Designing a minibinder for dehydrogenase/reductase SDR family protein 7-like

A loop tyrosine stands out at this site, with four side chains of the starting binder gathered against it. It belongs to the target, dehydrogenase/reductase SDR family protein 7-like from Ditrysia. Every structure and binding effect described here is computed, not measured.

Target sequence: MKSLGVSWFLKYTGLSISVAFGMLHLYNKYIERKRRNALEGKVVVITGASSGIGEALAHAFYGYGCNVILASRRKSELERVKQDLLSKKVENAVVEPVVIELDLADKNQFELFIQKVHNVCGKIDILINNGGVSHRDSVMNTKMDVYEKIMNINYFGSVGLTKAALPRMIEQKSGHVVFISSVQGLIAIPDRSAYAASKHALQAFGDSLRAEMDQYNINVSVVSPGYVKTAVSLNALTGSGDNHGVMDKSTACGFAAEYCAIKILDTVVQKNSELVVSQITPRLAIFLRQAAPSLYFWIMAKRAVKTT

Starting binder, 75 residues: SDRISDDDDDAFGFFGPNADVEPRRFFNDFYDIAVDGFFNPDDVPPDNRPALKAVAAFLAFLRGDFDTLAEILAR

Modelled complex:
């Protein structure tokens, strides 16, 4: 017969909790080691690194020992990001992040940019095409110049930069090219036609490139982020600033940008071809577009009237 | 209206004054359209009605509106 009392119950409960925490700790150390083994010393170029997901990516890759090149049009913001990275405790960090100004609308600069990265770092292991712009308006209100500008930045800019980087990766027989697309690269909702078209173009380019680069041991990942309401969640809305110093909340990169960045980092570590990091409803929309397109089109038609 | 966001903007505009509203609005619009269409099918194409029932039920489940879910499944 079991001994009277709560004593053995507390012992079994305490032991079970301790084992669960121990197993969780060991799993976390395994994941941390796997990330570091794959990334330490890698040269990572991040476009759009001055805010948002790009800034969060810089923190994630730098934290795992990468040599990070920060690229965007906004040099002063890149210097801020660089200083934020340098302020952190850095295990085995010996390489200062590099800031290089880059305008994705200026196709004449891509070869020079790639040459500069190679001169400073000797190689490029990972190229993250995150730079881009968005736009929201109806088709009838959107000027053709806007369609052209968005396509030039989001699509042709990423393609041109990638084409400039690929020759050295082919010679190396190694490399990883990442395109930050969107769930709007897989569906298109009302009032986002210019943006969605540019992100759909990235999906297609990424798929063709993946097939062509396989022979050279070059990985290609296409990442499709969804809405990040938890990133702008209660912590951002409170505006509290104790450990903040306008840190997460003022950068607009909040908690959800960090979540997205670690998911993208793991896609690179695991060499996965695709990542969708989104809420359930956009995933349902992606599914319906393929499996029940008539219903999907009817829903979107109703939504267009409701939201405008 | 022709405003283009700066480089490095998020894919959905998650950053900005409406960032916490857009995901809720997207879900609520999808829910309202699907559930209302199921219960008031006059302008729903007949071929869409079976899939619409499944979608409305799934969205009612996600919201935790089990009374609405039960009513959908009963029809």
């Amino acid at each position: 017969m079991k001994s009277l009392g709560v004593s053995w119950f507390l012992k079994y409960t305490g032991l079970s909790i301790s084992v669960a925490f121990g197993m969780l700790h060991l799993y976390n150390k395994y994941i941390e080691r796997k990330r570091r083994n794959a990334l330490e010393g890698k040269v990572v170029v991040i476009t759009g690194a001055s805010s948002g997901i790009g800034e969060a990516l810089a923190h994630a890759f730098y934290g795992y020992g990468c040599n990070v090149i920060l690229a965007s049009r906004r040099k002063s913001e890149l210097e801020r990001v660089k200083q934020d990275l340098l302020s952190k405790k850095v295990e085995n960090a010996v390489v200062e992040p590099v800031v290089i100004e880059l305008d994705l609308a200026d196709k004449n600069q891509f070869e020079l940019f790639i040459q500069k990265v190679h001169n400073v770092c000797g190689k490029i292991d990972i190229l993250i095409n995150n730079g881009g712009v968005s736009h929201r308006d109806s088709v009838m209100n959107t000027k053709m110049d806007v369609y052209e500008k968005i396509m030039n930045i989001n699509y042709f800019g990423s393609v041109g930069l990638t084409k400039a980087a690929l020759p050295r990766m082919i010679e190396q027989k190694s490399g990883h090219v990442v395109f930050i697309s969107s769930v709007q690269g897989l569906i298109a909702i009302p009032d986002r036609s210019a943006y969605a078209a540019s992100k759909h173009a990235l999906q297609a380019f990424g798929d063709s490139l993946r097939a062509e680069m396989d022979q050279y041991n070059i990985n290609v990942s296409v990442v499709s982020p969804g809405y990040v309401k938890t990133a702008v969640s209660l912590n951002a809305l409170t505006g509290s600033g104790d450990n903040h110093g306008v840190m997460d909340k003022s950068t607009a990169c909040g908690f959800a940008a960090e979540y997205c960045a670690i998911k993208i980092l793991d896609t690179v570590v695991q060499k996965n071809s695709e990542l969708v990091v989104s809420q359930i409803t956009p995933r349902l929309a992606i599914f319906l577009r393929q499996a029940a397109p008539s219903l999907y089109f009817w829903i979107m038609a109703k939504r267009a009237v409701k939201t405008t | 209206s022709d405003r283009i966001s700066d480089d490095d903007d998020d894919a959905f505009g998650f950053f900005g004054p409406n960032a916490d509203v857009e995901p809720r609005r997207f879900f609520n619009d999808f829910y309202d359209i699907a559930v209302d269409g199921f219960f008031n099918p006059d302008d729903v194409p007949p071929d869409n009605r079976p899939a619409l029932k499944a979608v409305a039920a799934f969205l009612a489940f996600l919201r935790g509106d089990f009374d609405t879910l039960a009513e959908i499944l009963a029809r």

Each round edits the template, meaning the best binder so far, and is compared with it.

Round 1. How does A11V/P23E/F26Y look for binding? Prediction: poor; binding deteriorates. In the template, Ala11's backbone hydrogen-bonds to target Tyr195, while binder Pro23 and Phe26 rest against target Tyr227. Added charge and a hydroxyl may suit that packing badly, but the variant has no reliable pose to check.

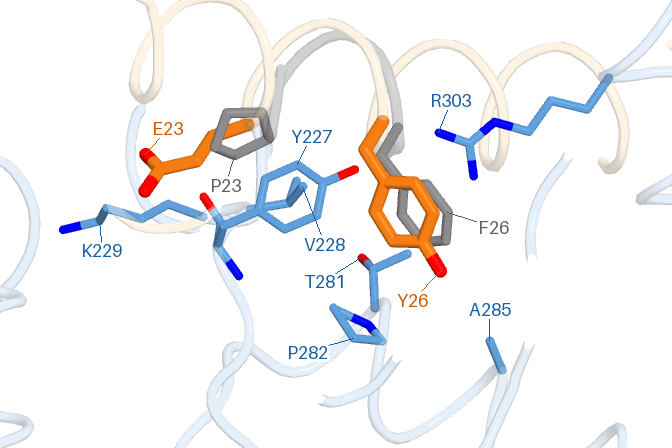
F26Y and P23E, with old side chains gray and new ones orange, near target Tyr227, Thr281 and Arg303 in blue. Each close-up shows one of several predicted models, with close polar atoms joined by dashes; the discussion ignores those that don't recur across predictions.

Round 2. Suppose someone swaps in I4V/A19I/L59H. Is that an upgrade for binding? Prediction: no, a large downgrade. Binder Ile4 nestles against target Val133, Val146 and Lys149, whereas the other two positions only graze the target. Valine may underfill that patch, though the variant cannot be placed with confidence.

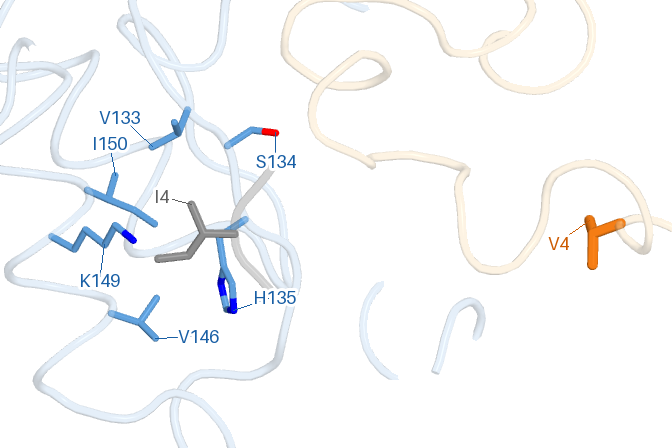
I4V laid onto the template's pose, near target Val133, Val146 and Lys149.

Round 3. Any binding benefit from F12E/F14I/L52V? Prediction: none; it is a liability. The template's Phe12, Phe14 and Leu52 cover target residues including Val183, Tyr227 and Leu295, respectively. All three edits shed nonpolar surface, a plausible cost, and no dependable pose emerges.

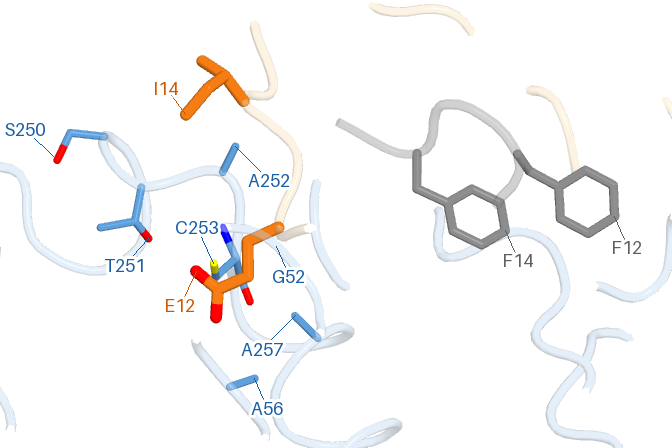
F12E and F14I laid onto the template's pose, with target Gly52, Thr251 and Ala252.

Round 4. How does S1L/D2Y/V44M look for binding? Prediction: poor; binding weakens. Binder Ser1 hydrogen-bonds through its backbone to target His135, which binder Asp2 brushes, and binder Val44 leans on target Trp298. The bulkier replacements may fit badly, but their placement is uncertain.

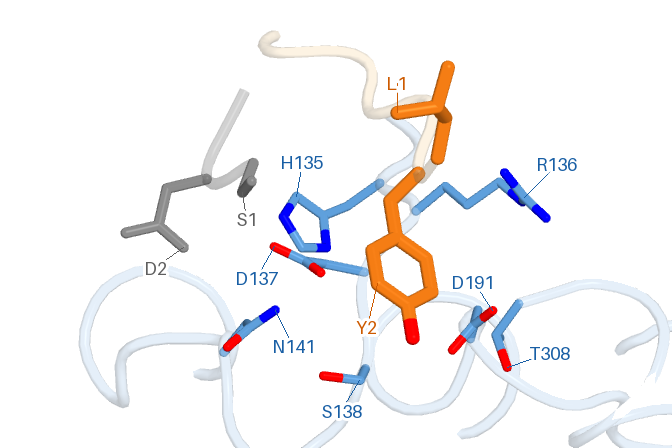
D2Y and S1L laid onto the template's pose, near target His135, Arg136 and Asp137.

Round 5. Suppose someone swaps in D6P/P23S. Is that an upgrade? Prediction: yes, a large upgrade in binding. Binder position 6 gives up a salt bridge to target Arg73, the pose shifts, and binder Asp7 pairs backbones with target Gly132. Proline may stiffen the loop in a useful shape. The new Ser23 keeps contact with target Tyr227 and hydrogen-bonds to the backbone of target Ala252. Either edit could be responsible, and both enter the template.

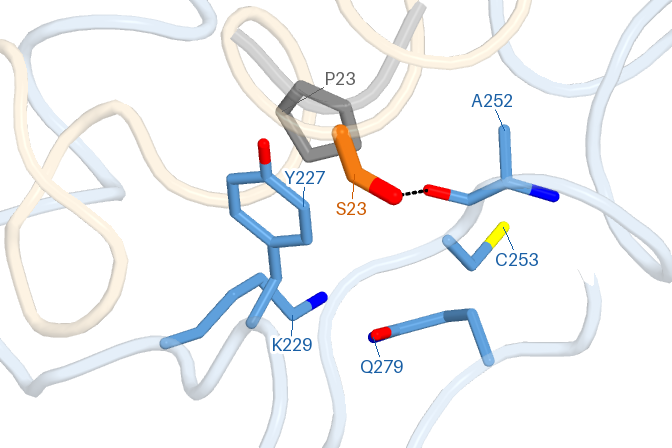
P23S near target Tyr227, Ala252 and Cys253.

Round 6. Any binding benefit from D8H/R24H/F27V? Prediction: none; binding suffers. Binder His8 keeps aspartate's hydrogen bond to target Ser51 but loses the one to target Gly52's backbone. Binder position 24 lets go of target Asp248. These losses may outweigh the new Val27's closer contact with target Thr281.

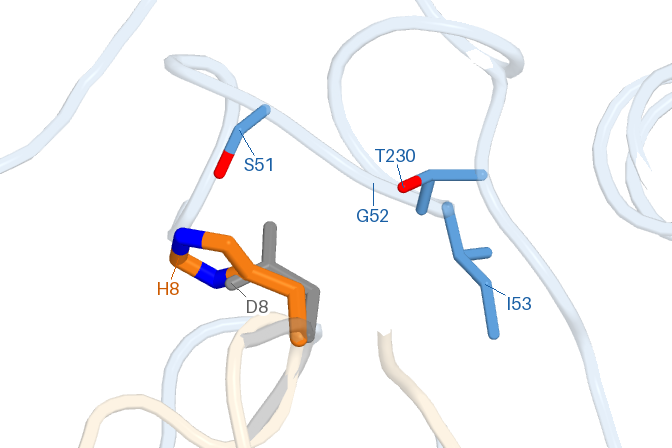
D8H near target Ser51, Gly52 and Thr230.

Round 7. How does P6D/V21P look for binding? Prediction: very poor; binding deteriorates sharply. Binder Pro6 and Val21 touch the target only lightly, so their contacts explain little, and the variant has no trustworthy pose. Taking proline out of a loop and putting one into a helix could disturb both shapes.

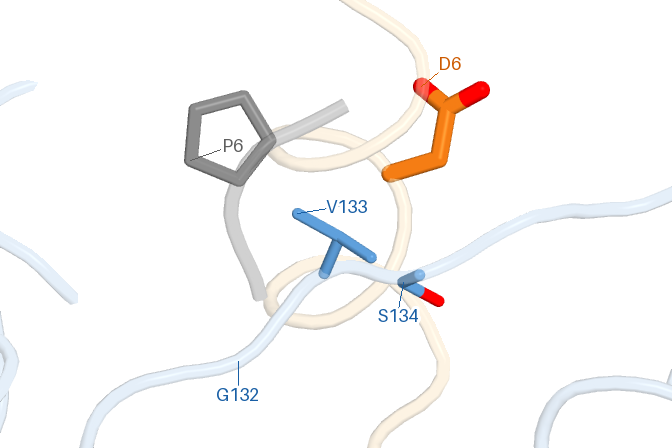
P6D laid onto the template's pose, beside target Gly132, Val133 and Ser134.

Round 8. Would swapping in N18G/D32N be an upgrade for binding? Prediction: no, a steep downgrade. Binder Asn18 skims target Ala236, and binder Asp32 forms a salt bridge with target Lys306. Asparagine lacks that charge and glycine may loosen the loop, but the new pose is unresolved.

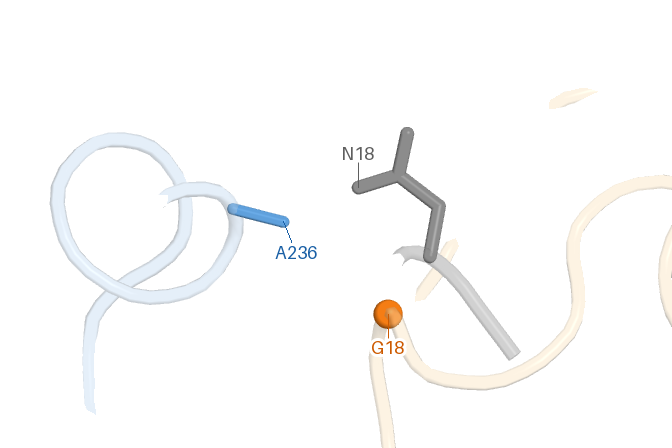
N18G laid onto the template's pose, near target Ala236.

Round 9. Any binding benefit from D20E/F26Y/I33E? Prediction: none; it is a serious liability. Binder Asp20 pairs with target Lys229, binder Phe26 lies against target Tyr227 and Pro282, and binder Ile33 against target Trp298 and Ile299. No convincing pose remains. Polar groups may be unwelcome at the two nonpolar contacts, although F26Y is untested on its own.

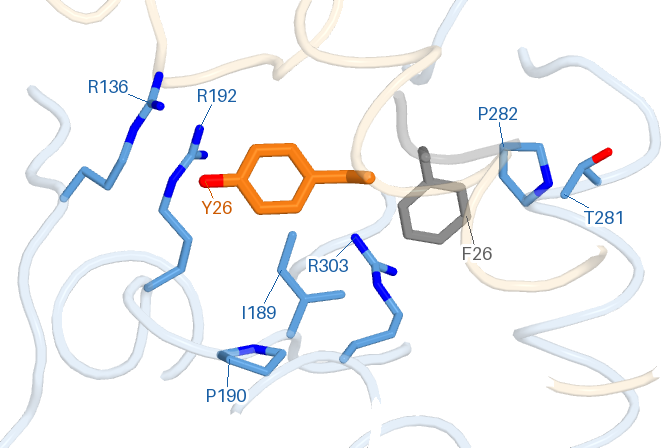
F26Y with target Ile189, Thr281, Pro282 and Arg303.

Round 10. How does F15K/F27L look for binding? Prediction: very poor; binding falls a long way. Binder Phe15 contacts target Ile53, Ser182, Pro225 and Val228. Lysine keeps only the first and approaches target Lys199, so like-charge repulsion probably compounds the lost packing. Binder Leu27 settles against target Thr281 without making up the difference.

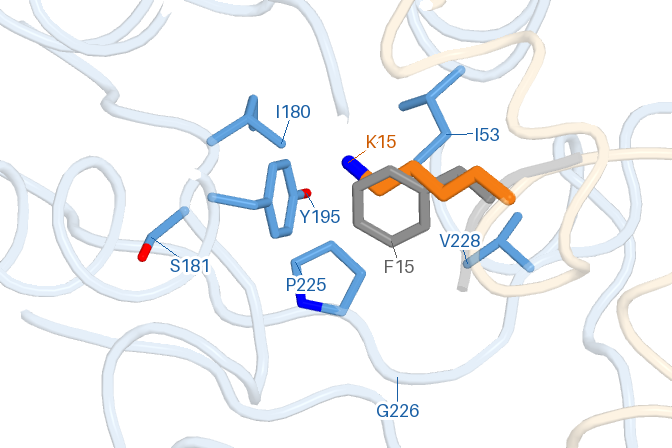
F15K near target Ile53, Pro225 and Val228.

Round 11. Suppose someone swaps in E22P/R24Y/L59Y. Is that an upgrade? Prediction: no, a major downgrade in binding. The template's Glu22, Arg24 and Leu59 meet target Tyr227, Asp248 and Leu284, respectively. Proline may distort the first helix and the tyrosines may crowd their neighbours, but the variant's contacts are too uncertain to tell.

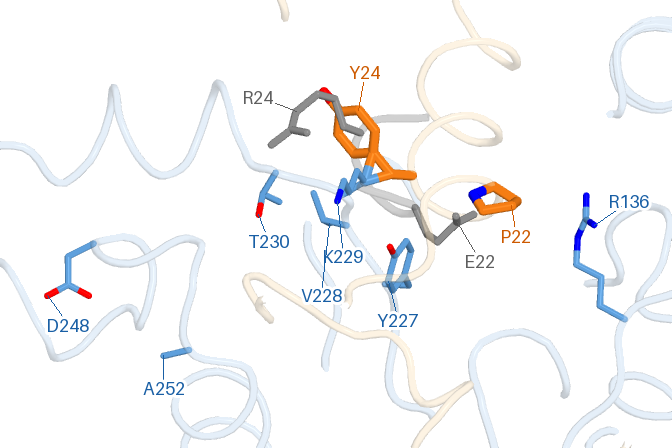
R24Y and E22P with target Tyr227, Asp248 and Ala252.

Round 12. Any binding benefit from S5D/P17D/A19G? Prediction: none; it is a liability. Binder Asp5 adds a hydrogen bond to target Ser134, but binder position 17 loses its faint contact, and the new Gly19 surrenders alanine's packing against target Tyr227, Val228 and Lys229. The pose moves and the backbone pairing with target Gly132 disappears. Together, these losses seem to outweigh the gain.

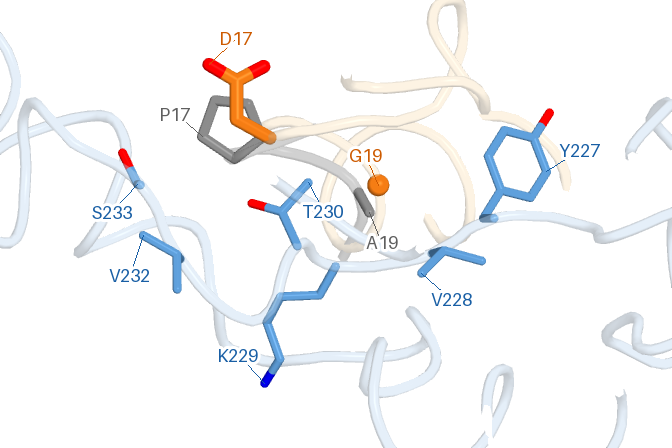
A19G and P17D near target Tyr227, Val228, Lys229 and Thr230.

Round 13. How does S5V/F15E/F30W look for binding? Prediction: promising; binding improves. Binder Trp30 keeps phenylalanine's contacts and reaches target Leu284, Leu288 and Tyr296, suggesting that the larger ring fills this nonpolar patch better. Binder Glu15 trades some packing for a hydrogen bond to target Ile53's backbone. Binder Val5 retains the backbone pairing with target Ser134 and adds packing there. All three join the template, with no way to divide the credit.

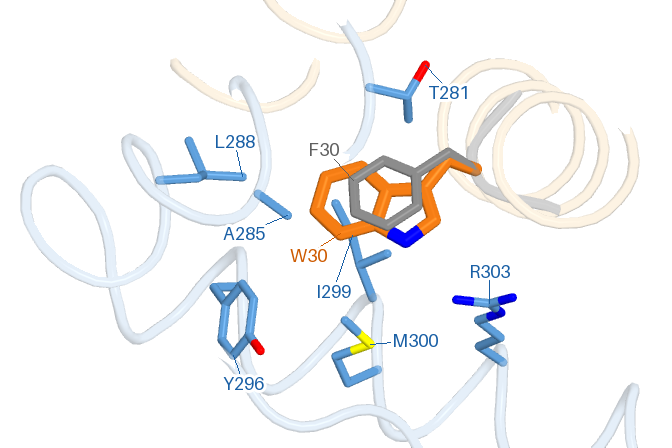
F30W among target Leu288, Tyr296, Ile299 and Met300.

Round 14. Would swapping in R3E/F12R/S23A be an upgrade for binding? Prediction: no, more of a wash. Binder Ala23 loses serine's hydrogen bond to target Ala252 but gains contact with target Cys253 and Gln279. Binder position 12 leaves target Arg136 and Arg192, and position 3 stays peripheral. Gains may offset losses, which include the pairing with target Gly132. The template stands.

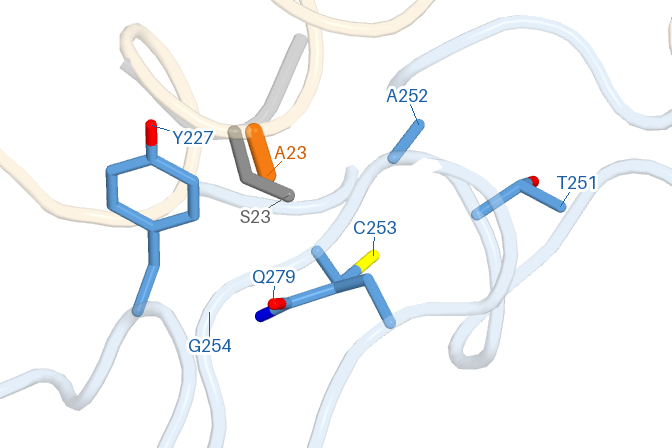
S23A near target Tyr227, Ala252, Cys253 and Gln279.

Round 15. Any binding benefit from D10P/R24K/I33T? Prediction: none; binding declines. Binder Pro10 forfeits aspartate's salt bridge to target Arg192 and hydrogen bond to target Ser134. The binder's smaller Thr33 no longer reaches target Arg303 or Lys306, and its Lys24 makes no lasting contact. The losses at positions 10 and 33 look the likelier causes.

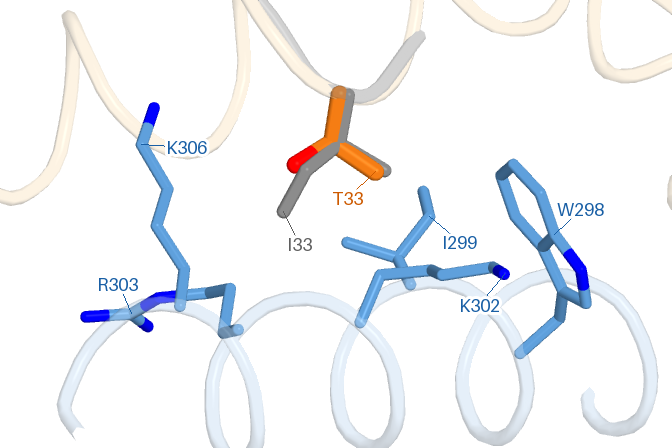
I33T near target Trp298, Ile299, Arg303 and Lys306.

Round 16. How does D7A/D8G/F12D look for binding? Prediction: promising; binding strengthens. Binder Ala7 loses a salt bridge to target Lys199 but still pairs backbones with target Gly132. Binder Gly8 exchanges bonds to target Ser51 and Gly52 for a backbone bond to target Thr230. Binder Asp12 drops packing against target Arg136 while keeping its backbone bond to target Arg192, and binder Asp9 gains a salt bridge to target Arg74. Smaller side chains may let the loop settle better. All three edits are carried forward.

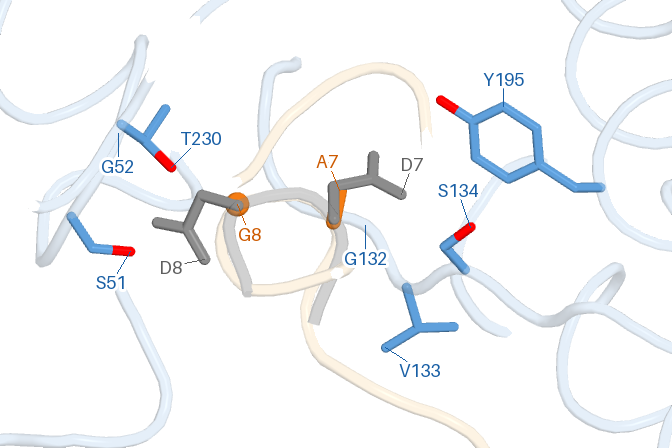
D7A and D8G near target Ser51, Gly132, Val133 and Thr230.

Round 17. Suppose someone swaps in D12F/E15F/W30M. Is that an upgrade? Prediction: no, a large downgrade in binding. Binder Met30 retains only target Thr281 and Ile299 from tryptophan's broad footprint. The restored phenylalanines recover packing, but binder position 15 loses its hydrogen bond to target Ile53. Emptying the tryptophan's patch is a likely contributor, though it is not isolated here.

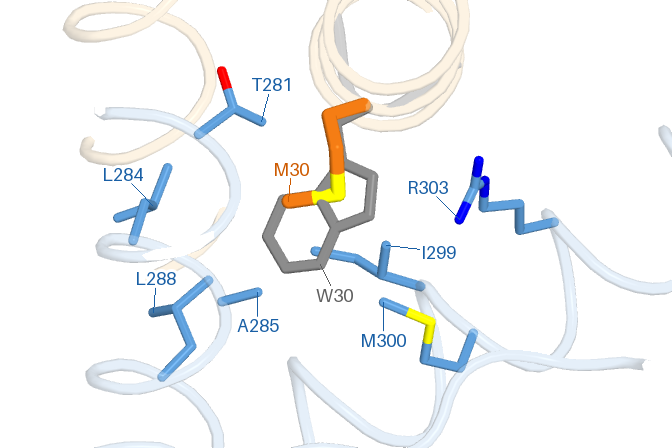
W30M near target Thr281, Leu288, Ile299 and Met300.

The best design overall comes from round 16. It carries S5V/D6P/D7A/D8G/F12D/F15E/P23S/F30W and is predicted to bind far better than the start.

Final binder: SDRIVPAGDDADGFEGPNADVESRRFFNDWYDIAVDGFFNPDDVPPDNRPALKAVAAFLAFLRGDFDTLAEILAR

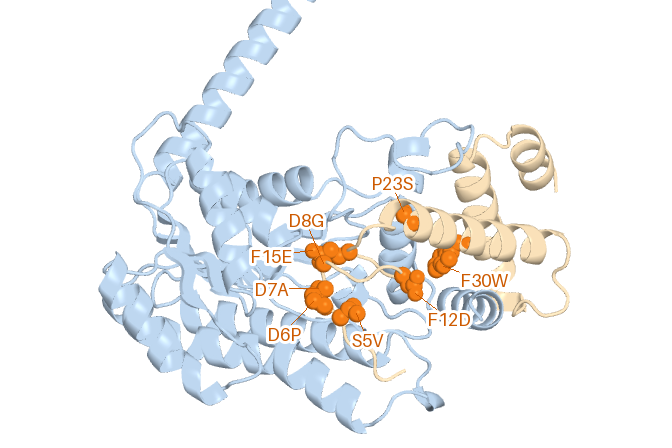
The final complex, with the target pale blue, the binder pale orange and side chains that differ from the start as orange spheres.

What does this target want? Along the binder's opening loop, the predictions favor backbone hydrogen bonds at positions 5, 7, 8 and 12, with proline at 6 and small residues at 7 and 8. The binder's Ile4 and Phe14 supply nonpolar packing, its Asp9 and Asp10 meet target arginines, and its Glu15 bonds to the target's backbone.

In the first helix, they favor small side chains at 19 and 23 and phenylalanine at 26, all around target Tyr227. Tryptophan at 30 and isoleucine at 33 cover the target's nonpolar helical surface, while acids at 20, 29 and 32 meet its positive charges. The second helix adds nonpolar contacts from Leu52 to Leu62.

The predictions disfavor lysine at binder position 15, proline at 21 or 22, loss of charge at 10 or 32, and smaller or more polar side chains at 4, 14, 26 and 33, as well as methionine at 30. Because every round combines edits, each single-position preference remains an inference.